Client: The target is a thioredoxin-like fold domain-containing protein from the Terrabacteria group, possibly just one domain of it.

Target sequence: MRVLWSAGIWTIASIAKDMSFLMIEIRVFTHPTCVTCPNAIQMVQRLTEQDPQTQMRLISLATVNGREIAKSLSVLSVPTIFVNETRFVGVPKWDDLLEAVEREKHNMPA

The starting design, a 68-residue minibinder: MSEEFAAMLRRFGFDEEEFEEHEDEYEEFLNQNPQVLLNDDTSDPADTEEFYRRIFDAYRAFREARRQ

Structure prediction before any mutation:
């Protein structure tokens, strides 16, 4: 068995051409003054711990780059979460977040 | 940058221009250490100074470790 836990799932047995496009990136827009953002981050972190096909990307409105990304996507408040093109404003319900992730898994290329 | 965030940067010893110049490093820090953004079960979510202290102390340590 050459495949080890987590970080090694695609190391040796994988071909370089089939890397990160197999992941669902969940973007979480946040800011330090956002009292409810920890709840959203914790929820997405819990999801990524249960589903190795997902990963979290934090985008902070404290940075110029984060504010520019937010502007380009019309993010008007935090927390805001994207599962690919699906947007959640505020802290989503767990079941709704799961449904969005499962839907994106069916849209992933084979 | 918001005036509140800028004031907190200064309070905890960061230079605003230098922080903005290295925002990619701060973004990397957050994504490698999302736990610093979570409340523990004893946290007061209204205590923003303690929240900023936790984040900035961790960020400073992150940067120091990389400057080796």
């Amino acid at each position: 068995m050459r495949v080890l836990w987590s970080a090694g799932i695609w190391t040796i047995a994988s071909i370089a051409k089939d890397m990160s496009f197999l992941m669902i990136e969940i973007r979480v827009f946040t800011h330090p003054t956002c009292v409810t953002c920890p709840n959203a981050i914790q929820m997405v972190q819990r999801l990524t711990e249960q589903d190795p096909q997902t990963q979290m990307r934090l985008i902070s409105l404290a940075t110029v780059n984060g504010r520019e990304i937010a502007k380009s996507l019309s993010v008007l408040s935090v927390p805001t979460i994207f599962v690919n093109e699906t947007r959640f404003v505020g802290v989503p319900k767990w079941d709704d977040l799961l449904e969005a992730v499962e839907r994106e898994k069916h849209n992933m290329p084979a | 940058m918001s005036e509140e965030f800028a004031a907190m940067l200064r309070r905890f010893g960061f230079d605003e221009e230098e922080f903005e110049e290295h925002e990619d490093e701060y973004e990397e820090f957050l994504n490698q250490n999302p736990q610093v953004l979570l409340n523990d079960d004893t946290s007061d979510p209204a205590d923003t100074e303690e929240f900023y202290r936790r984040i900035f102390d961790a960020y400073r340590a992150f940067r120091e470790a990389r400057r080796q």

Where does the binder sit?

Consultant: Helix 2 lies along target L58 and T63 to N65, helix 3 covers target P38, I41, Q42 and M56, and helices 1 and 4 meet at target P32, in a loop. All the structures and binding outcomes we discuss come from computation, not measurement. Each step modifies the best design so far, the template.

Client: What does L37N do, in helix 3?

Consultant: Computed binding goes down. Both leucine and asparagine rest against target I41, but a polar amide is probably a poorer partner for that hydrocarbon side chain.

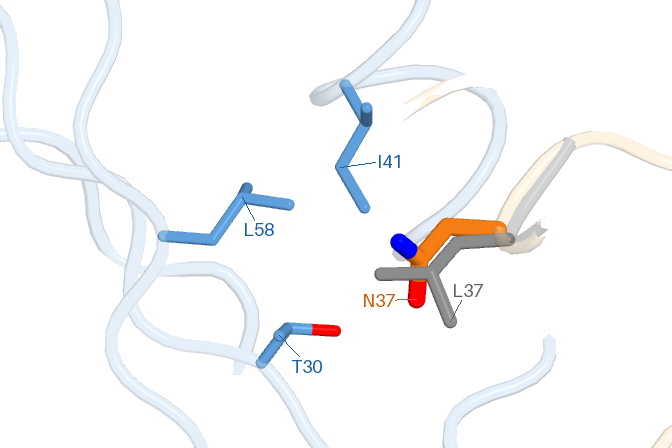
L37N beside target T30, I41 and L58, with the old side chain gray, the new one orange and target residues blue. Only one of the repeated predictions is pictured each time, with dashes for its possible hydrogen bonds; the text counts only contacts that most of the models share.

Client: And Y26F in helix 2 with L38F in helix 3?

Consultant: The calculation strongly disfavors the pair. In the template, Y26 lies against target T63, and L38 against target P38, I41 and Q42. The variant has no reliable placement, so its contacts are unknown. Either the lost hydroxyl or the added bulk at 38 could be responsible.

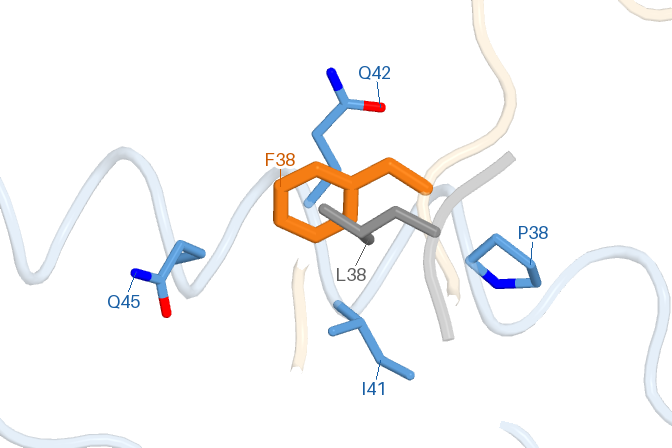
L38F with target P38, I41, Q42 and Q45.

Client: What about E27V and P34K, in the same two helices?

Consultant: They are predicted to weaken binding greatly, leaving the binder's position uncertain. Valine cannot reproduce E27's hydrogen bonds to target T63 and N65, while lysine brings a long, charged side chain where proline meets target M56. Either may contribute.

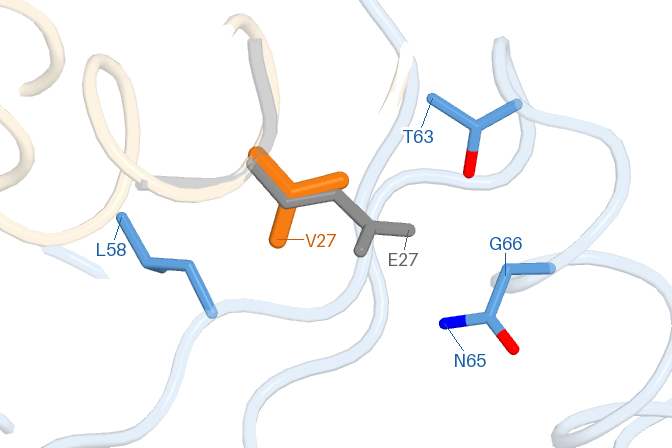
E27V overlaid on the template's pose, near target L58, T63 and N65.

Client: How does P34F fare alone?

Consultant: Computed binding drops sharply, and no dependable arrangement emerges. Phenylalanine is generally a good partner for methionine, so I infer that the spot beside target M56 needs proline's compactness or its backbone constraint.

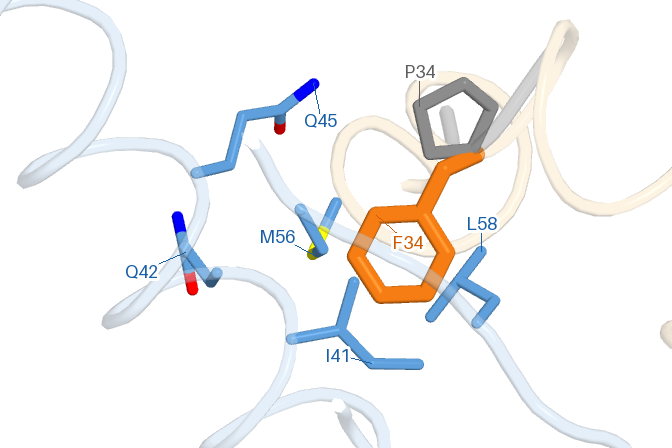
P34F laid onto the template's pose, among target I41, Q45, M56 and L58.

Client: Suppose helix 1 takes S2R, E4T and F5L.

Consultant: That is heavily disfavored, with no trustworthy model of the complex. S2 and E4 only graze target H31 and T33 respectively, whereas F5 sits against target P32 and A62. Losing that ring is a plausible cause, though this step does not isolate it.

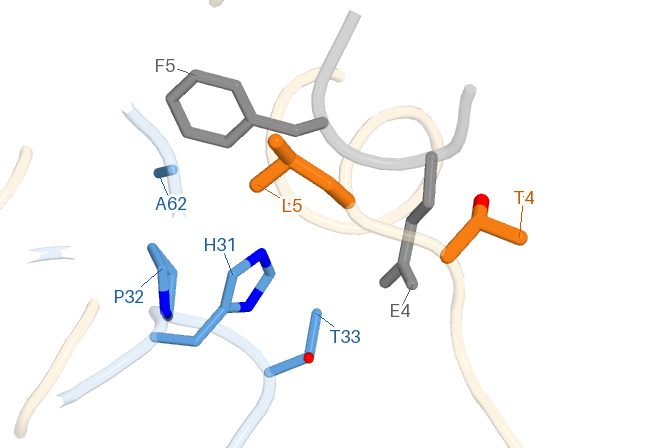
F5L and E4T with target H31, P32, T33 and A62.

Client: What happens with P34L and L37Y in helix 3?

Consultant: Predicted binding is much weaker, and the binder cannot be placed with confidence. Both substitutions enlarge side chains that already reach the target, at M56 and I41, so crowding is a reasonable guess.

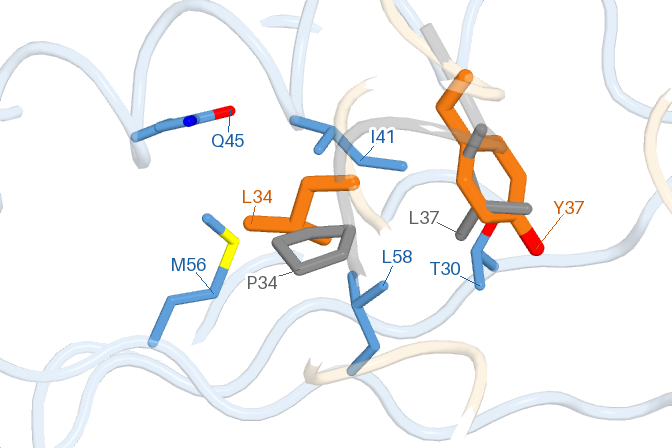
L37Y and P34L beside target I41, Q45, M56 and L58.

Client: And F19V and E23Q in helix 2, with F51V in helix 4?

Consultant: Computed binding falls steeply, and the new contacts are unresolved. E23 lies on target T63 and V64 and hydrogen-bonds to the backbone of V64 and N65; neutral glutamine may do that less well. Valine removes F51's ring from target P32. F19 has no lasting target contact but might support the binder's fold.

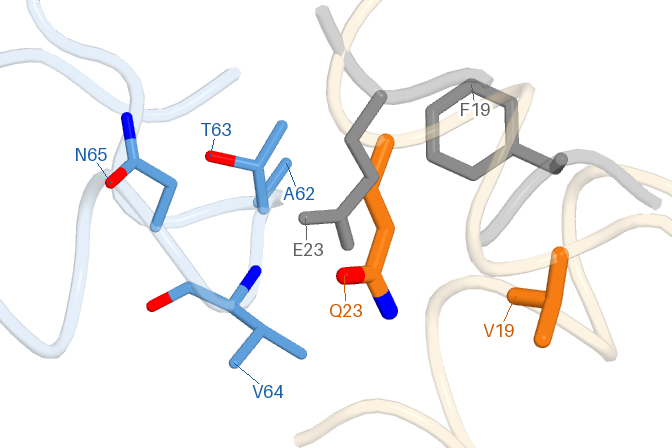
E23Q and F19V superimposed on the template's pose, near target T63, V64 and N65.

Client: What if E23S accompanies P34F?

Consultant: The calculation strongly disfavors this and finds no convincing pose. Serine may be too short to reach the target backbone at V64 and N65, but P34F alone already causes a large predicted loss, so serine's share is unknown.

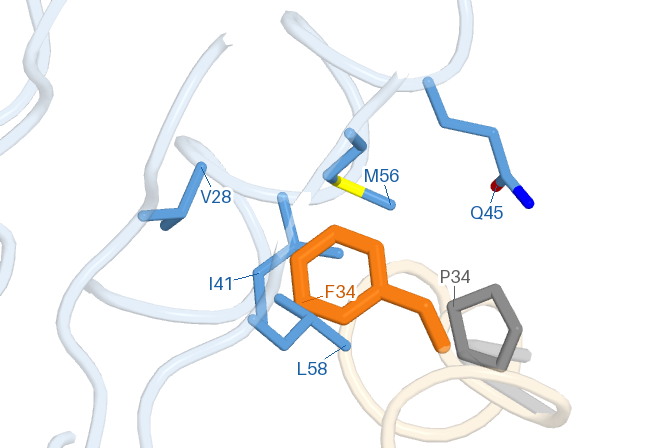
P34F from this variant on the template's pose, with target I41, Q45, M56 and L58.

Client: How about E23Y, Y26F and N31S, all in helix 2?

Consultant: Together they are predicted to weaken binding severely, with no settled geometry. N31 lies against target L58 and hydrogen-bonds to its backbone. Shortening it while replacing E23's carboxylate with a ring may undo both attachments to the target's main chain.

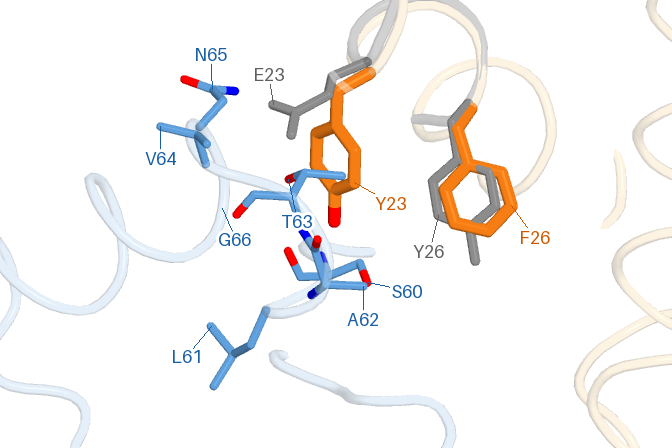
E23Y and Y26F overlaid on the template's pose, along target S60 to G66.

Client: What does M1S do at the binder's N-terminus?

Consultant: Computed binding goes up, and M1S enters the template. Methionine brushes target R67, while serine lightly touches target H31 and T33. Such faint contacts do not explain the gain.

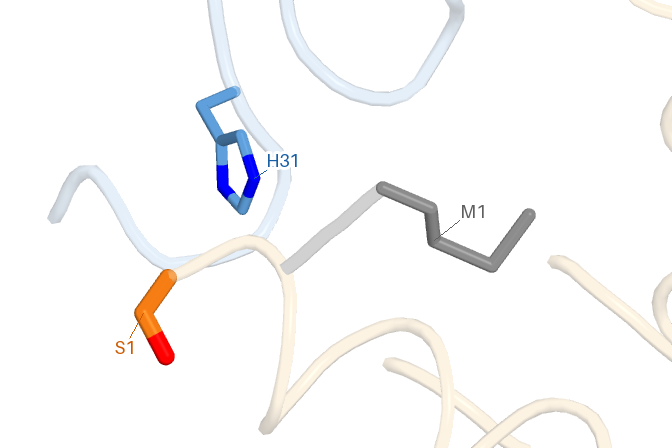
M1S near target H31, with the previous binder laid onto the new pose.

Client: From there, what about E23R and N31H in helix 2, with Y52R in helix 4?

Consultant: Computed binding goes far down, and the pose becomes unreliable. Arginine at 23 cannot accept hydrogen bonds from the target backbone as glutamate can. Histidine may fit poorly where N31 meets target R57 and L58, and Y52R takes a ring away from target P32 and T33. Their effects cannot be separated.

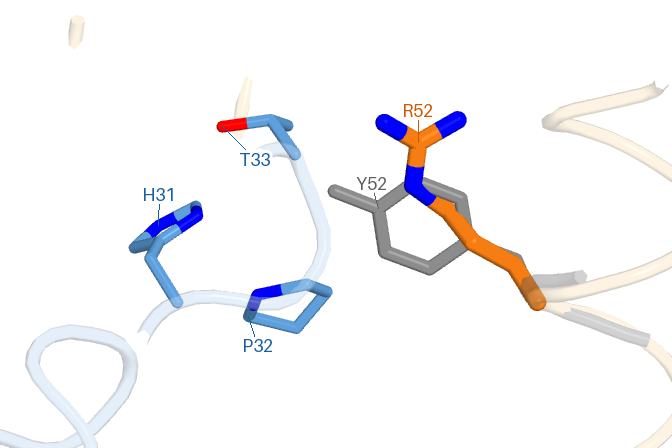
Y52R placed on the template's pose, beside target H31, P32 and T33.

Client: And E27R with N31S?

Consultant: This pair is strongly disfavored too, with no clear placement. It reverses the charge that faces target T63 and N65 and shortens the side chain that reaches target L58, probably disrupting helix 2's hydrogen bonds to the target.

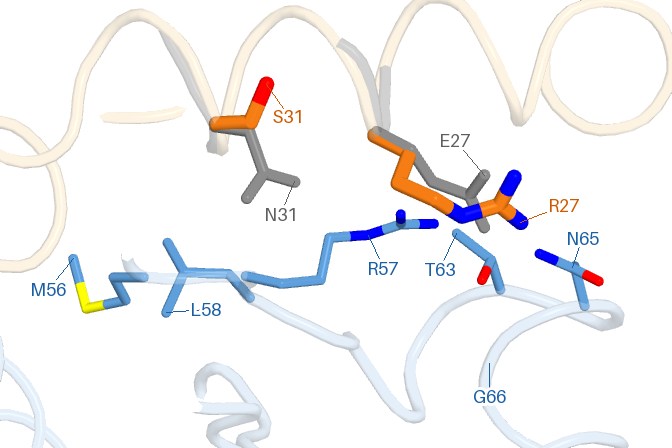
E27R and N31S on the template's pose, with target R57, L58, T63 and N65.

Client: What comes of S1Q together with L30H in helix 2?

Consultant: A large fall in computed binding. Q1 keeps no regular target contact, while H30 presses on target L58 and S60, which leucine only skims. Binder F5 gains target H31, and F51 shifts from target P32 to P38, but E23 loses its packing on target V64 and Y26 on target T63. Histidine may be nudging the binder out of position.

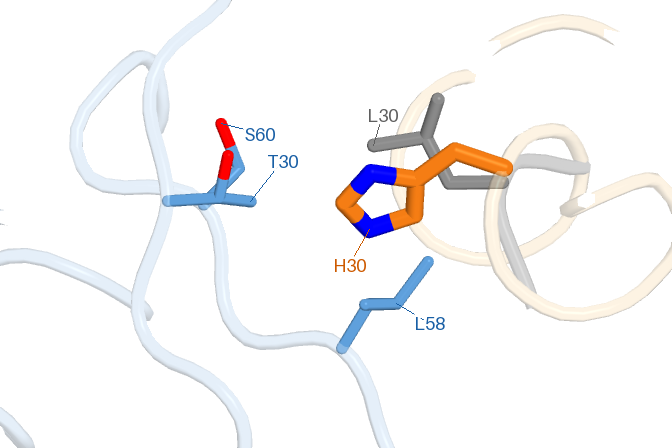
L30H with target T30, L58 and S60.

Client: How about D40P in the loop after helix 3, plus T48R and I55L in helix 4?

Consultant: They are predicted to strengthen binding, and all three are carried forward. Neither residue at 40 steadily contacts the target here. R48 just reaches target T33, and L55 gives up isoleucine's faint touch on target P32. These contacts explain little, though proline might help by stiffening the loop.

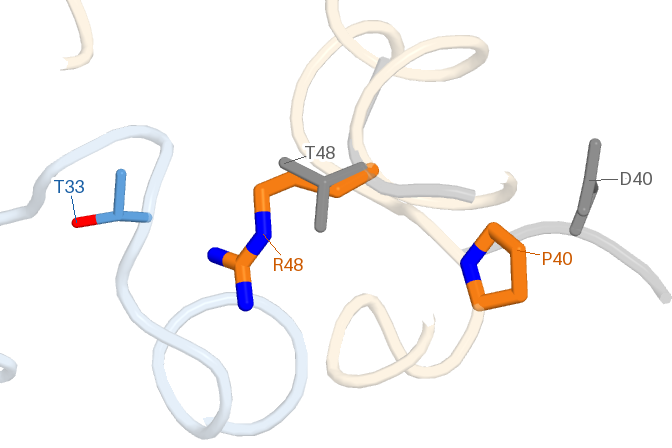
D40P and T48R near target T33, with the previous binder overlaid on the new pose.

Client: And Q35E in helix 3 with D41P in that loop?

Consultant: The calculation favors them, so both join the template. Position 35 makes no consistent target contact either way. Unlike the aspartate, P41 rests on target T33; binder P40 now meets target T33 and C34, and L37 reaches target P32. Adjacent prolines plausibly shape the loop to fit, although Q35E may contribute.

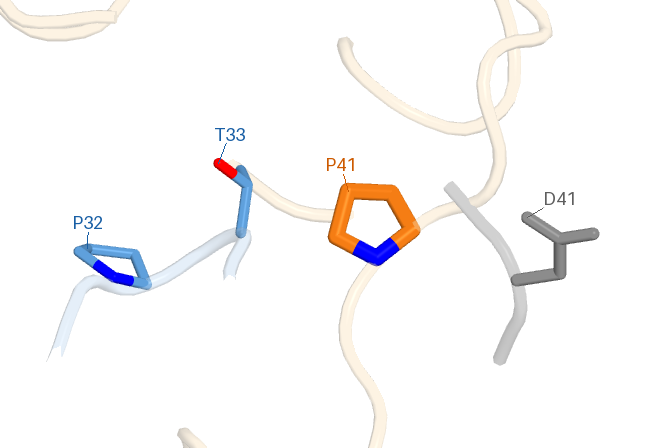
D41P beside target P32 and T33, with the previous binder laid onto the new pose.

Client: What do E4L in helix 1 and F51R in helix 4 give?

Consultant: Much weaker predicted binding. Position 4 grazes target T33 as before. F51's packing on target P32 and T33 gives way to arginine hydrogen bonds with the backbone of P32 and C34. Binder N39 and Y52 gain contacts, but L37 leaves target P32, E20 leaves target V64, and E23 loses its bond to the backbone of target N65. The new hydrogen bonds apparently do not compensate.

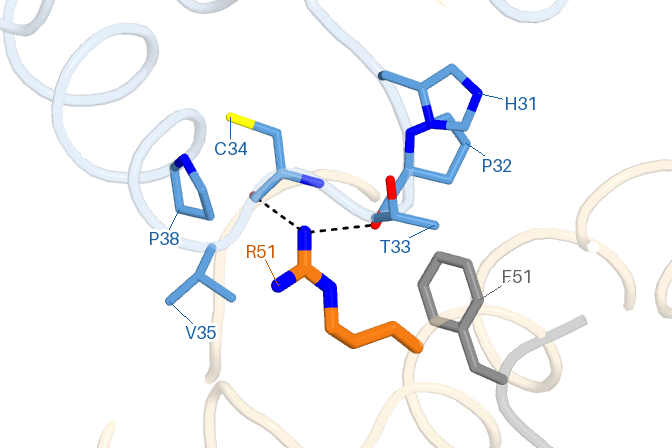
F51R with target P32, T33, C34 and P38.

Client: What about S2G and E4M, with P40N in the loop?

Consultant: Computed binding goes down. G2 loses a light touch on target R67, and M4 still hardly reaches target T33. P40 spans target T33, C34, V35 and P38, whereas asparagine keeps only P38. Binder Y52 gains packing while E20, L37 and R48 lose some, which suggests a looser fit.

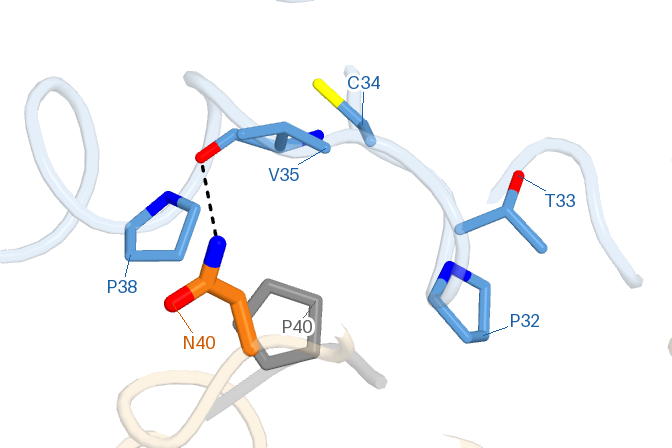
P40N beside target T33, C34, V35 and P38.

Client: And R48H alone, in helix 4?

Consultant: Computed binding is essentially unchanged, so the template keeps R48. Both side chains lie against target T33, and binder Y52 picks up target P32. That contact at 48 seems not to require arginine.

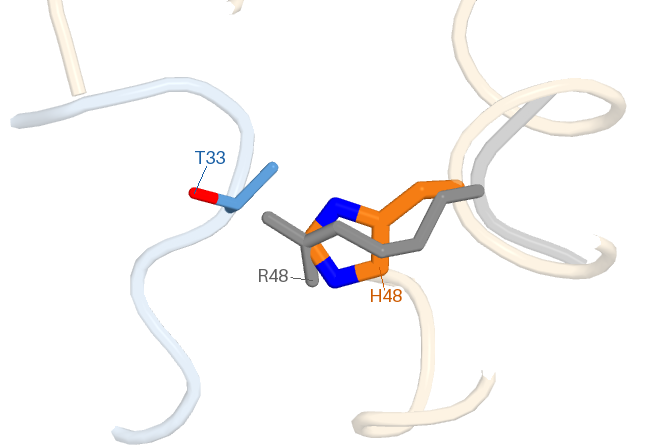
R48H next to target T33.

Client: How do S2Q and P40H fare?

Consultant: They are predicted to weaken binding. Q2 trades a faint touch on target R67 for hydrogen bonds to target H31 and the backbone of A62, and binder S1, E4 and E27 also gain contacts. Yet H40 retains only target P38, E20 and L37 lose packing, and E23 loses its bond to target N65. As with P40N, losing proline's fit may be the cost, though neither substitution appears alone.

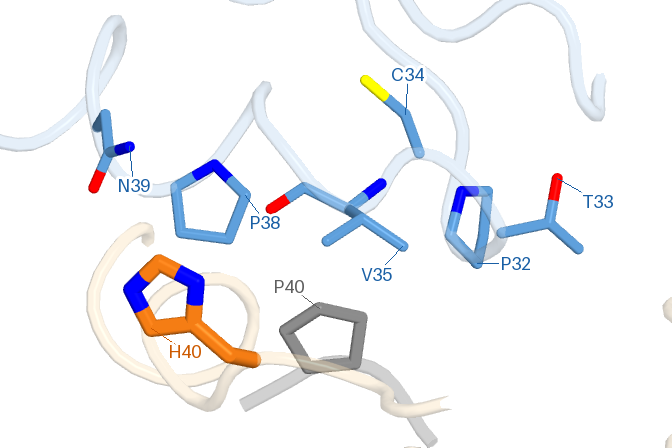
P40H with target T33, C34, V35 and P38.

Client: Which design is best overall?

Consultant: The one carrying M1S, Q35E, D40P, D41P, T48R and I55L. Its computed binding is far stronger than the start's, and its interface is predicted with confidence.

Its sequence: SSEEFAAMLRRFGFDEEEFEEHEDEYEEFLNQNPEVLLNPPTSDPADREEFYRRLFDAYRAFREARRQ

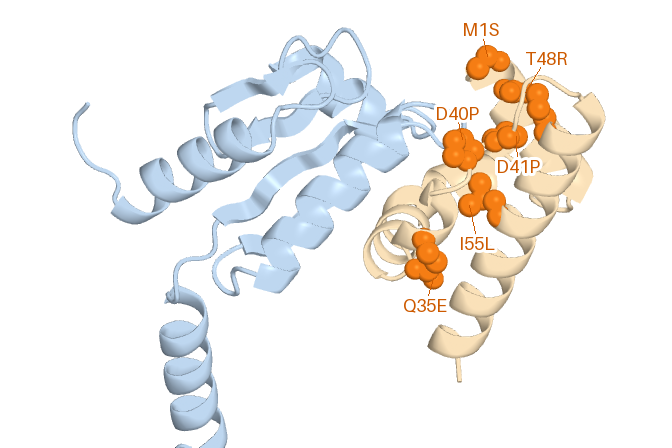
The whole final complex, with the target pale blue, the binder pale orange and side chains that differ from the start as orange spheres.

Client: So what does this target want from a binder?

Consultant: On helix 2, the predictions favor hydrogen-bonding side chains: E23 for the backbone of target V64 and N65, E27 for target T63, and N31 for the backbone of target L58, with Y26 packed alongside. On helix 3 they favor nonpolar residues of modest size: P34 against target M56, and L37 and L38 around target I41.

Around target P32 and T33, they favor aromatic F5, F51 and Y52, with binder prolines 40 and 41 lying along that same target loop. Position 48 accepts arginine or histidine, and serine is preferred to methionine at 1.

Single substitutions argue against a large ring at 34 and a polar amide at 37. Combined ones argue, less specifically, against replacing those aromatics, helix 2's hydrogen-bonding residues or P40, and against histidine at 30. Variants that add hydrogen bonds while giving up close packing on the target's P32 loop are predicted to bind more weakly.